# A nanobody against the helical face of ComFB

The binder covered a mostly helical surface of competence protein ComFB from Syntrophomonadaceae, where valines and leucines lay among polar and charged side chains. All structures and binding effects described here were computed predictions, not measurements.

Target sequence: MEYKLCNIAEQLVWQEIDNVLEQKPDACGCDKCRADIAAYALNKVKPQYVVSRKGEVFARTQSLENSFRVGLLVAITEAVEIVTAYPRHE

Starting nanobody: EVQLQASGGGFVQPGGSLRLSCAASGSLSSIKAVGWFRQAPGKEREFVSAIILSGIRLSYYADSVKGRFTISRDNSKNTVYLQMNSLRAEDTATYYCAPYTAEYYDLRDLYWGQGTQVTVSS

Residues are numbered sequentially along each chain, without an antibody numbering scheme. Every change was made to the binder, in the best design so far, called the parent.

At the start, the target's Val70, Leu73 and Val74 formed a hydrophobic patch beneath the binder's framework and three CDR loops. CDR2 extended toward the target's Gln23, Lys24 and Glu81, and CDR3 toward its Lys46 and Ser67.

## The hydrophobic patch and its borders

Introducing Ile52Met in CDR2 and Tyr100His in CDR3 left predicted binding steady. Met52 kept isoleucine's contacts with the target's Leu73 and Val74 and also reached Thr77. His100 still met the target's Gly71 but exchanged Val70 for Val74. Packing seemed to be redistributed without a net gain, and the parent stayed.

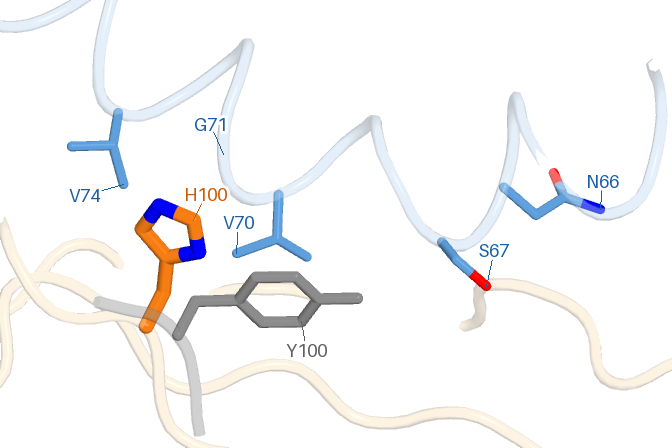
Tyr100His near the target's Val70, Gly71 and Val74, with the old side chain gray, the new one orange and target residues blue. These views use one predicted model apiece and draw its polar contacts as dashes; the text follows the consensus of the predictions, so the two can differ.

Against the target, the Ser59Arg variant was predicted to perform on par with the parent, which was retained. Both serine and arginine at this CDR2 position formed a backbone hydrogen bond with the target's Gln23. Such a bond need not depend on the side chain, which may explain the tolerance.

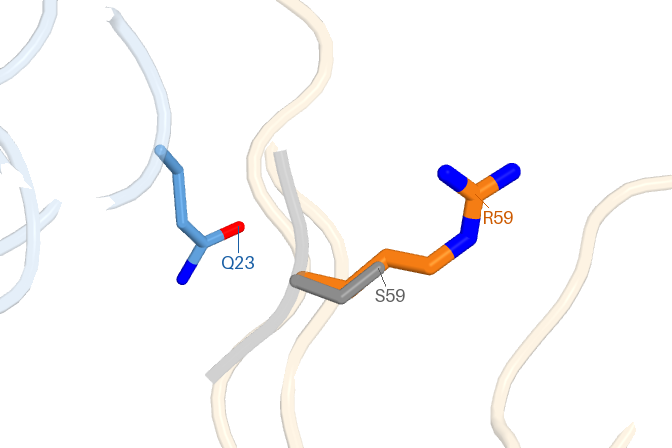
Ser59Arg beside the target's Gln23.

For Ala33Tyr in CDR1 with Ile52Ser and Ile56Tyr in CDR2, predicted binding was lower, and the parent stood. No reliable pose emerged, so the new contacts were unknown. Previously, Ala33 had grazed the target's Val70 and Val74, Ile52 had rested on Leu73 and Val74, and Ile56 had met Lys24 and Glu81. Added bulk or lost hydrophobic surface could each have been responsible.

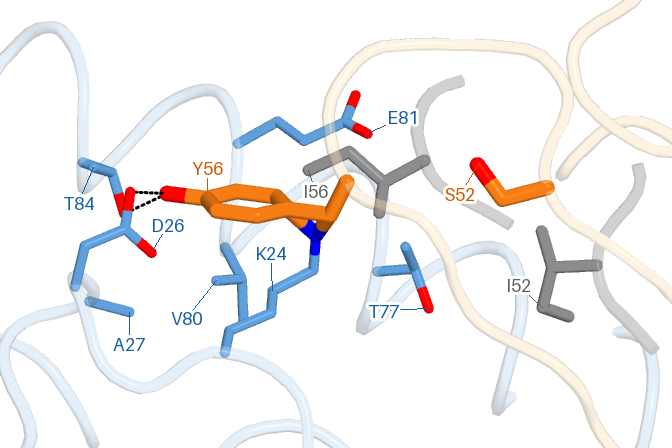
Ile56Tyr and Ile52Ser, with the target's Lys24, Thr77, Val80 and Glu81.

Two changes were made to CDR2, Ala50Glu and Ser59Tyr, and the predicted outcome was a decline in binding. The design could not be placed with confidence and was dropped. Ala50 had sat against the target's Val70, where a larger, charged side chain would plausibly be costly to bury. Tyr59 replaced the serine bonded to the target's Gln23, and its share of the loss was unknown.

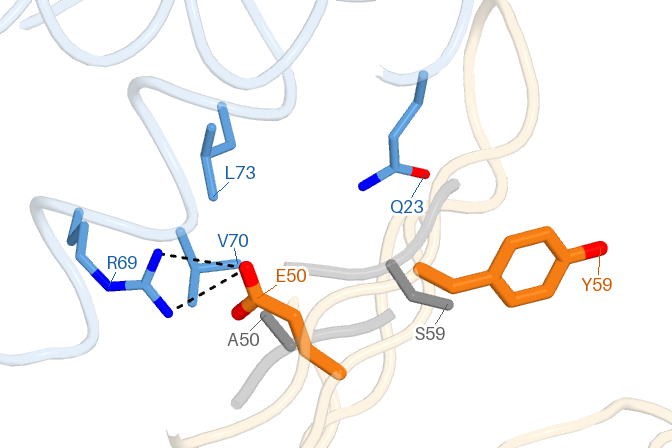
Ala50Glu and Ser59Tyr, with the target's Gln23, Arg69, Val70 and Leu73.

When CDR3 took on Leu107Glu and Leu110Phe, the result was no real change in predicted binding. Leu107 had leaned on the target's Ser67, which glutamate only brushed, and neither residue at 110 made lasting contact. The leucine's packing apparently mattered little, and the parent remained.

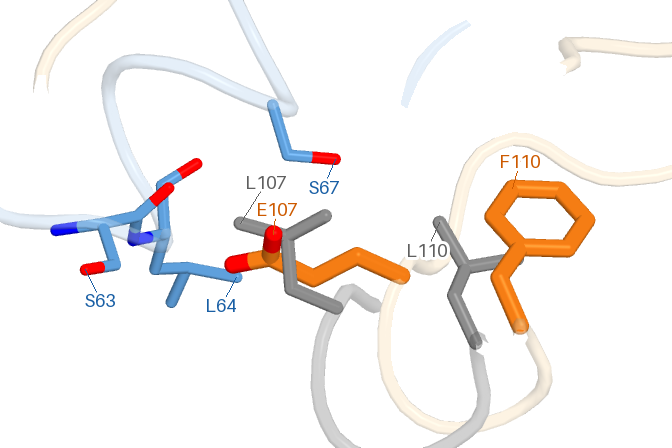
Leu107Glu and Leu110Phe near the target's Ser63, Leu64 and Ser67, with the old binder overlaid on the new pose.

The variant with Arg57Lys in CDR2 and Tyr100Ile was compared with the parent, and its predicted binding was better. Lys57 made a backbone hydrogen bond with the target's Gln23, where arginine had held no stable contact. Ile100 kept the target's Val70 but released Gly71. The pose shifted, bringing the binder's Tyr60 onto Val70 and breaking its Lys32 salt bridge to the target's Glu78. A compact hydrophobic side chain may have suited the valine, though neither change was isolated. This design became the parent.

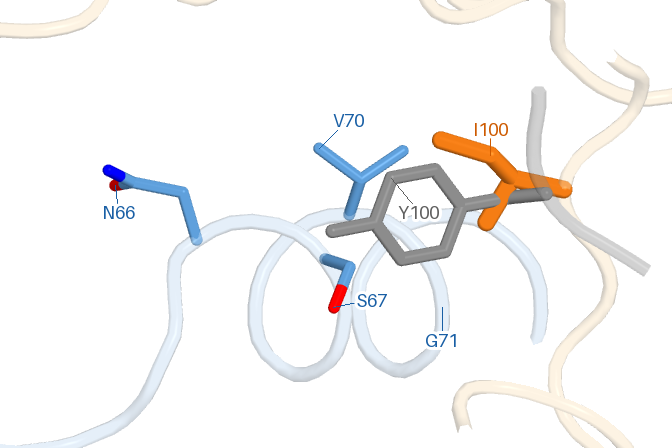
Tyr100Ile beside the target's Asn66, Ser67, Val70 and Gly71.

## The surfaces under CDR2 and CDR3

Introducing Gly55Tyr and Leu58Phe in CDR2 gave tighter predicted binding. Gly55 had scarcely reached the target's Glu81, whereas tyrosine lay across Val20, Lys24, Thr77 and Glu81 and hydrogen-bonded to the Thr77 backbone. At 58, leucine's contact with the target's Gln23 gave way to a ring against Asn19 and Leu73. The broader coverage probably helped, and both changes were carried forward.

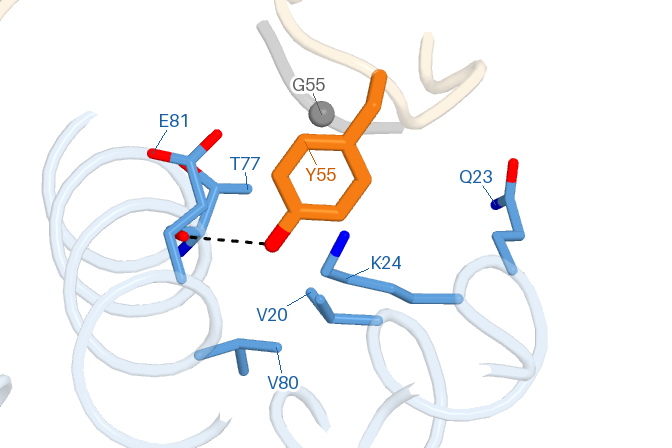
Gly55Tyr among the target's Val20, Lys24, Thr77 and Glu81.

Against the target, the Ala102Val variant was predicted to perform worse than the parent and was set aside. Valine kept this CDR3 position's contacts with the target's Lys44 and Ala75 and added Val74. However, the binder's neighboring Glu103 lost its salt bridge to Lys44. The branched side chain may have displaced the loop, so that extra packing came at the expense of a charge pair.

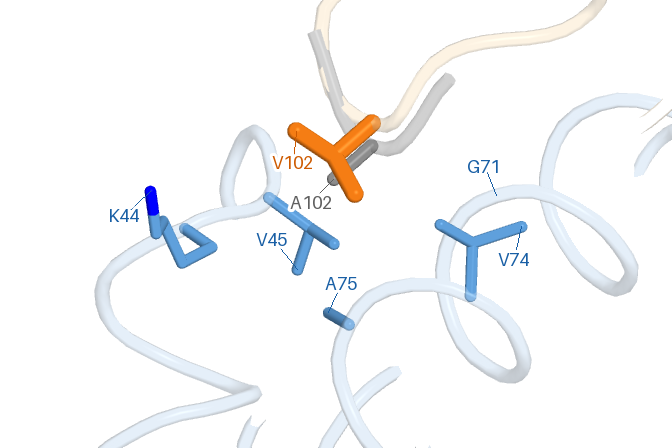
Ala102Val near the target's Lys44, Val74 and Ala75.

For Lys32Phe in CDR1 together with Tyr55Ile and Ile100Gln, predicted binding was far lower, and the parent was kept. No dependable pose was found. The changes removed a lysine lying on the target's Val74, took away the tyrosine's ring and hydroxyl, and put a polar amide where isoleucine had met the target's Val70. Any of these could have contributed.

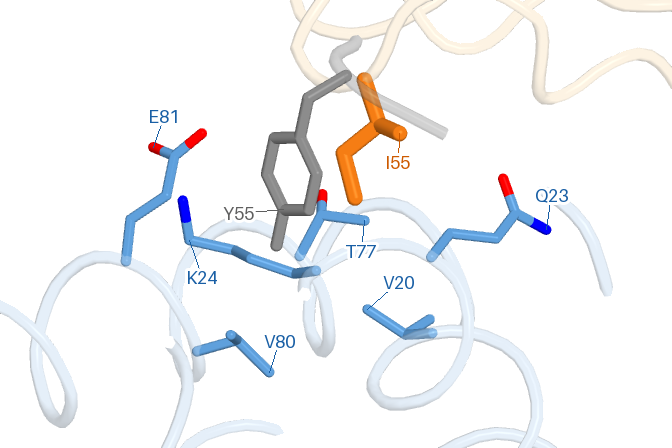
Tyr55Ile, with the target's Val20, Lys24, Thr77 and Glu81.

The binder received Tyr55Asp and Ile100Glu, and the predicted outcome was a decline in binding. The pose moved, and Asp55 retained only a glancing contact with the target's Glu81, a like charge. Glu100 lay on the target's Val70 and Gly71, neither of which offered a compensating positive charge. Both acids seemed poorly matched to their surroundings, and neither was kept.

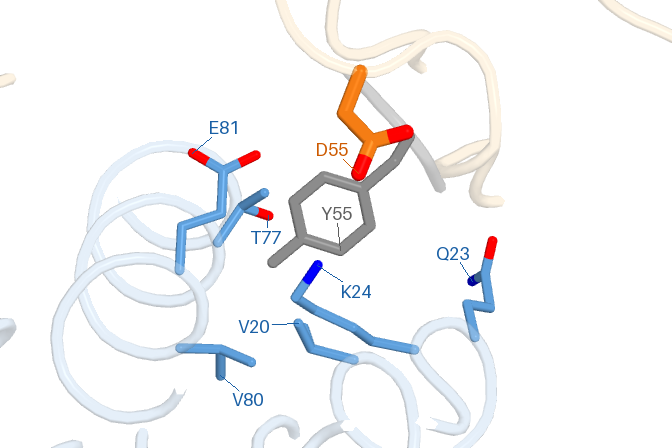
Tyr55Asp near the target's Lys24, Thr77 and Glu81.

When CDR2 took on Ile56Glu and Lys57Arg, the result was a loss of predicted binding, so the parent stayed. Ile56 had nestled against the target's Val20, Gln23 and Thr77, but glutamate found no stable partner. Arg57 only skimmed Gln23, without lysine's backbone bond. The pose shifted and the binder's Tyr55 lost its hydrogen bond too, suggesting that these loop residues supported one another.

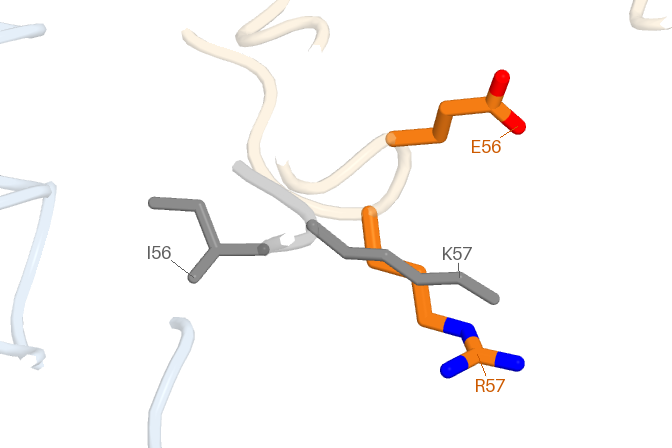
Ile56Glu and Lys57Arg, with the old binder overlaid on the new pose and no target residue close enough to draw.

The variant with Tyr55Leu, Ile56Leu and Ile100Leu was judged worse than the parent in predicted binding and was discarded. Leu100 still met the target's Val70, but Leu55 and Leu56 merely brushed Lys24 and Gln23, respectively, giving up their predecessors' packing on Val20 and Thr77. The binder's Lys57 also lost its bond to Gln23. Hydrophobicity alone apparently could not replace a fitting shape.

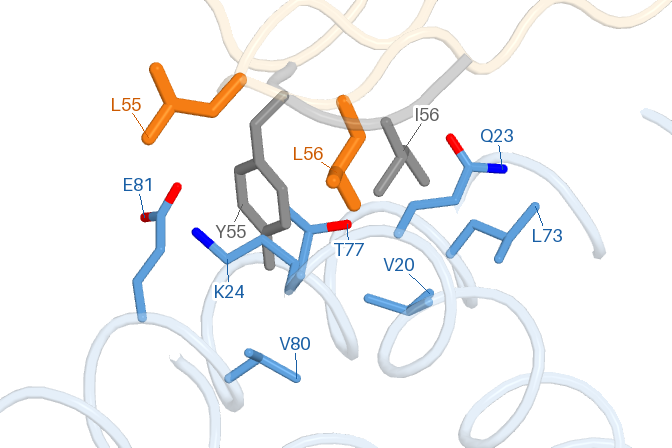
Tyr55Leu and Ile56Leu, with the target's Val20, Gln23, Lys24 and Thr77.

## The two ends of the interface, near the target's Leu64 and Glu81

Introducing Leu107Pro in CDR3 gave tighter predicted binding and a new parent. Leucine had by now no regular contact, and proline only lightly touched the target's Ser63, Leu64 and Ser67. Elsewhere, the binder's Tyr105 gained packing on Leu64, and its Asp63 hydrogen-bonded to the target's Gln62. Proline restricts the backbone, so it may have helped by holding the loop in a useful shape.

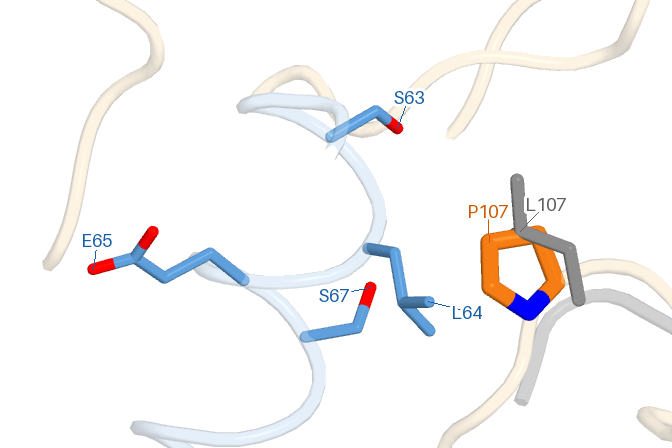
Leu107Pro beside the target's Ser63, Leu64 and Ser67.

Against the target, the variant with Ile31Leu in CDR1, Tyr55Ser and Leu110Phe was predicted to outperform the parent, and replaced it. Position 31 remained out of steady contact, while Phe110 just reached the target's Ser67. Ser55 gave up tyrosine's broad packing but hydrogen-bonded to the target's Glu81, and the binder's Ile56 gained the target's Lys24 and Val80. The smaller residue may have made room for its neighbor, though the credit could not be divided among the changes.

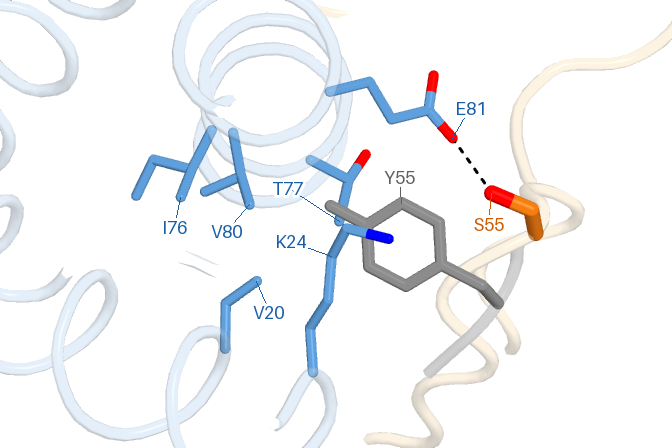
Tyr55Ser near the target's Lys24, Thr77, Val80 and Glu81.

For Phe58Leu, predicted binding was steady, and the parent kept its phenylalanine. The ring had covered the target's Asn19, Val20, Gln23 and Leu73, whereas leucine held only Leu73, while the binder's Tyr60 gained Val70. The ring's wider reach therefore seemed dispensable in this setting.

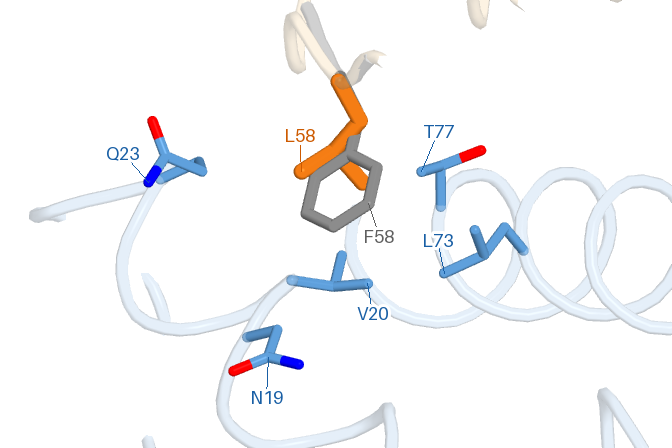
Phe58Leu, with the target's Asn19, Val20, Gln23 and Leu73.

The binder received Ser54Tyr and Phe58Val in CDR2 with Pro107Ala, and the predicted outcome was a steep decline in binding. Tyr54 pressed on the target's Glu81, which serine had only grazed. Val58 retained just Leu73, as leucine had done without penalty. Ala107 lost the packing that proline now made on the target's Leu64 and Ser67, and the binder's Tyr60 lost its hold on the target's Asn66. Removing the proline was a plausible but unproven cause, and the parent stood.

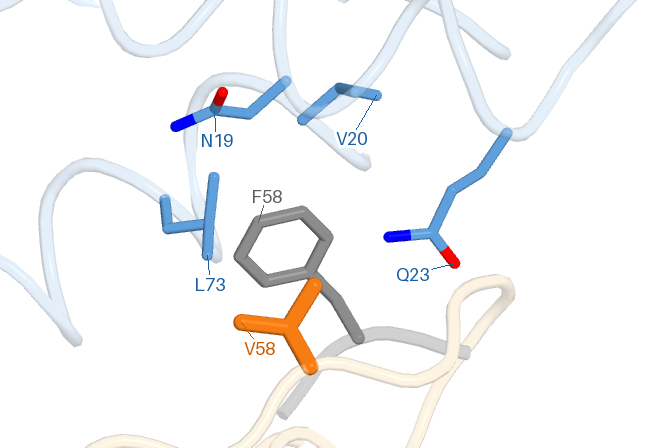
Phe58Val, with the target's Asn19, Val20, Gln23 and Leu73.

When CDR3 took on Asp106Glu and Pro107Ile, the result was a loss of predicted binding, and neither was kept. Glu106 traded aspartate's packing on the target's Leu64 for a salt bridge with Lys46. Ile107 left Leu64 as well and only skimmed Ser67. The new charge pair apparently did not make up for the lost packing or backbone restraint.

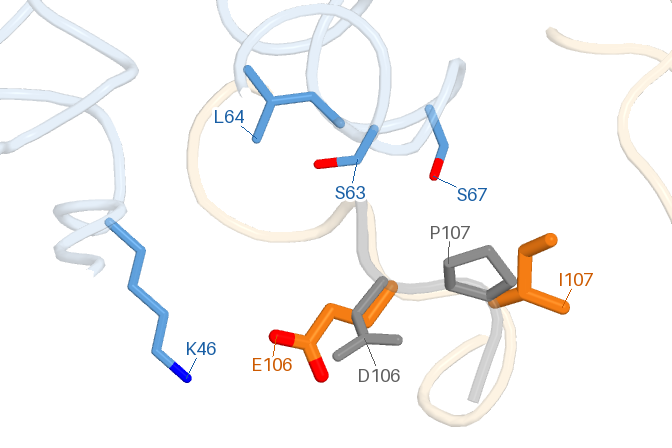
Pro107Ile and Asp106Glu near the target's Lys46, Leu64 and Ser67.

## What this surface wants from a binder

The best design carried Ile31Leu, Gly55Ser, Arg57Lys, Leu58Phe, Tyr100Ile, Leu107Pro and Leu110Phe. It was predicted to bind far better than the starting nanobody, with a confidently modeled interface.

Final nanobody: EVQLQASGGGFVQPGGSLRLSCAASGSLSSLKAVGWFRQAPGKEREFVSAIILSSIKFSYYADSVKGRFTISRDNSKNTVYLQMNSLRAEDTATYYCAPITAEYYDPRDFYWGQGTQVTVSS

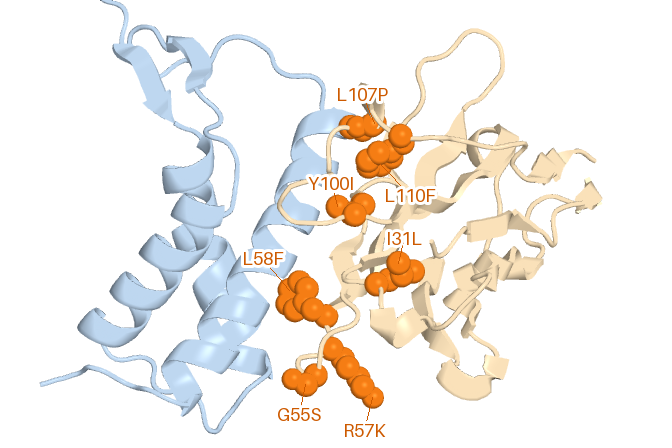
The whole final complex, with the target pale blue, the binder pale orange and side chains that differ from the start as orange spheres.

The predictions favored nonpolar cover for the target's Val70 and Leu73, supplied by the binder's Phe47, Ala50, Ile52, Ile100 and either phenylalanine or leucine at 58. In CDR2 they favored Ile56 against the target's Val20, Lys24, Thr77 and Val80, beside a hydroxyl-bearing residue at 55: tyrosine bonded to the Thr77 backbone, or serine to Glu81.

In CDR3 they favored proline at 107 and the small alanine at 102, the clearest lessons because each was tested by a lone change. The binder's Tyr105, Asp106 and Pro107 gathered on the target's Leu64, while salt bridges joined its Glu103 to the target's Lys44 and its Lys32 to the target's Glu78.

The predictions disfavored valine at 102 and, less certainly because the changes came in groups, acids at 50, 55, 56 or 100, aliphatic side chains at 55, and replacing Ile56 or Pro107. An added contact was not enough when it came at the cost of the fit around it.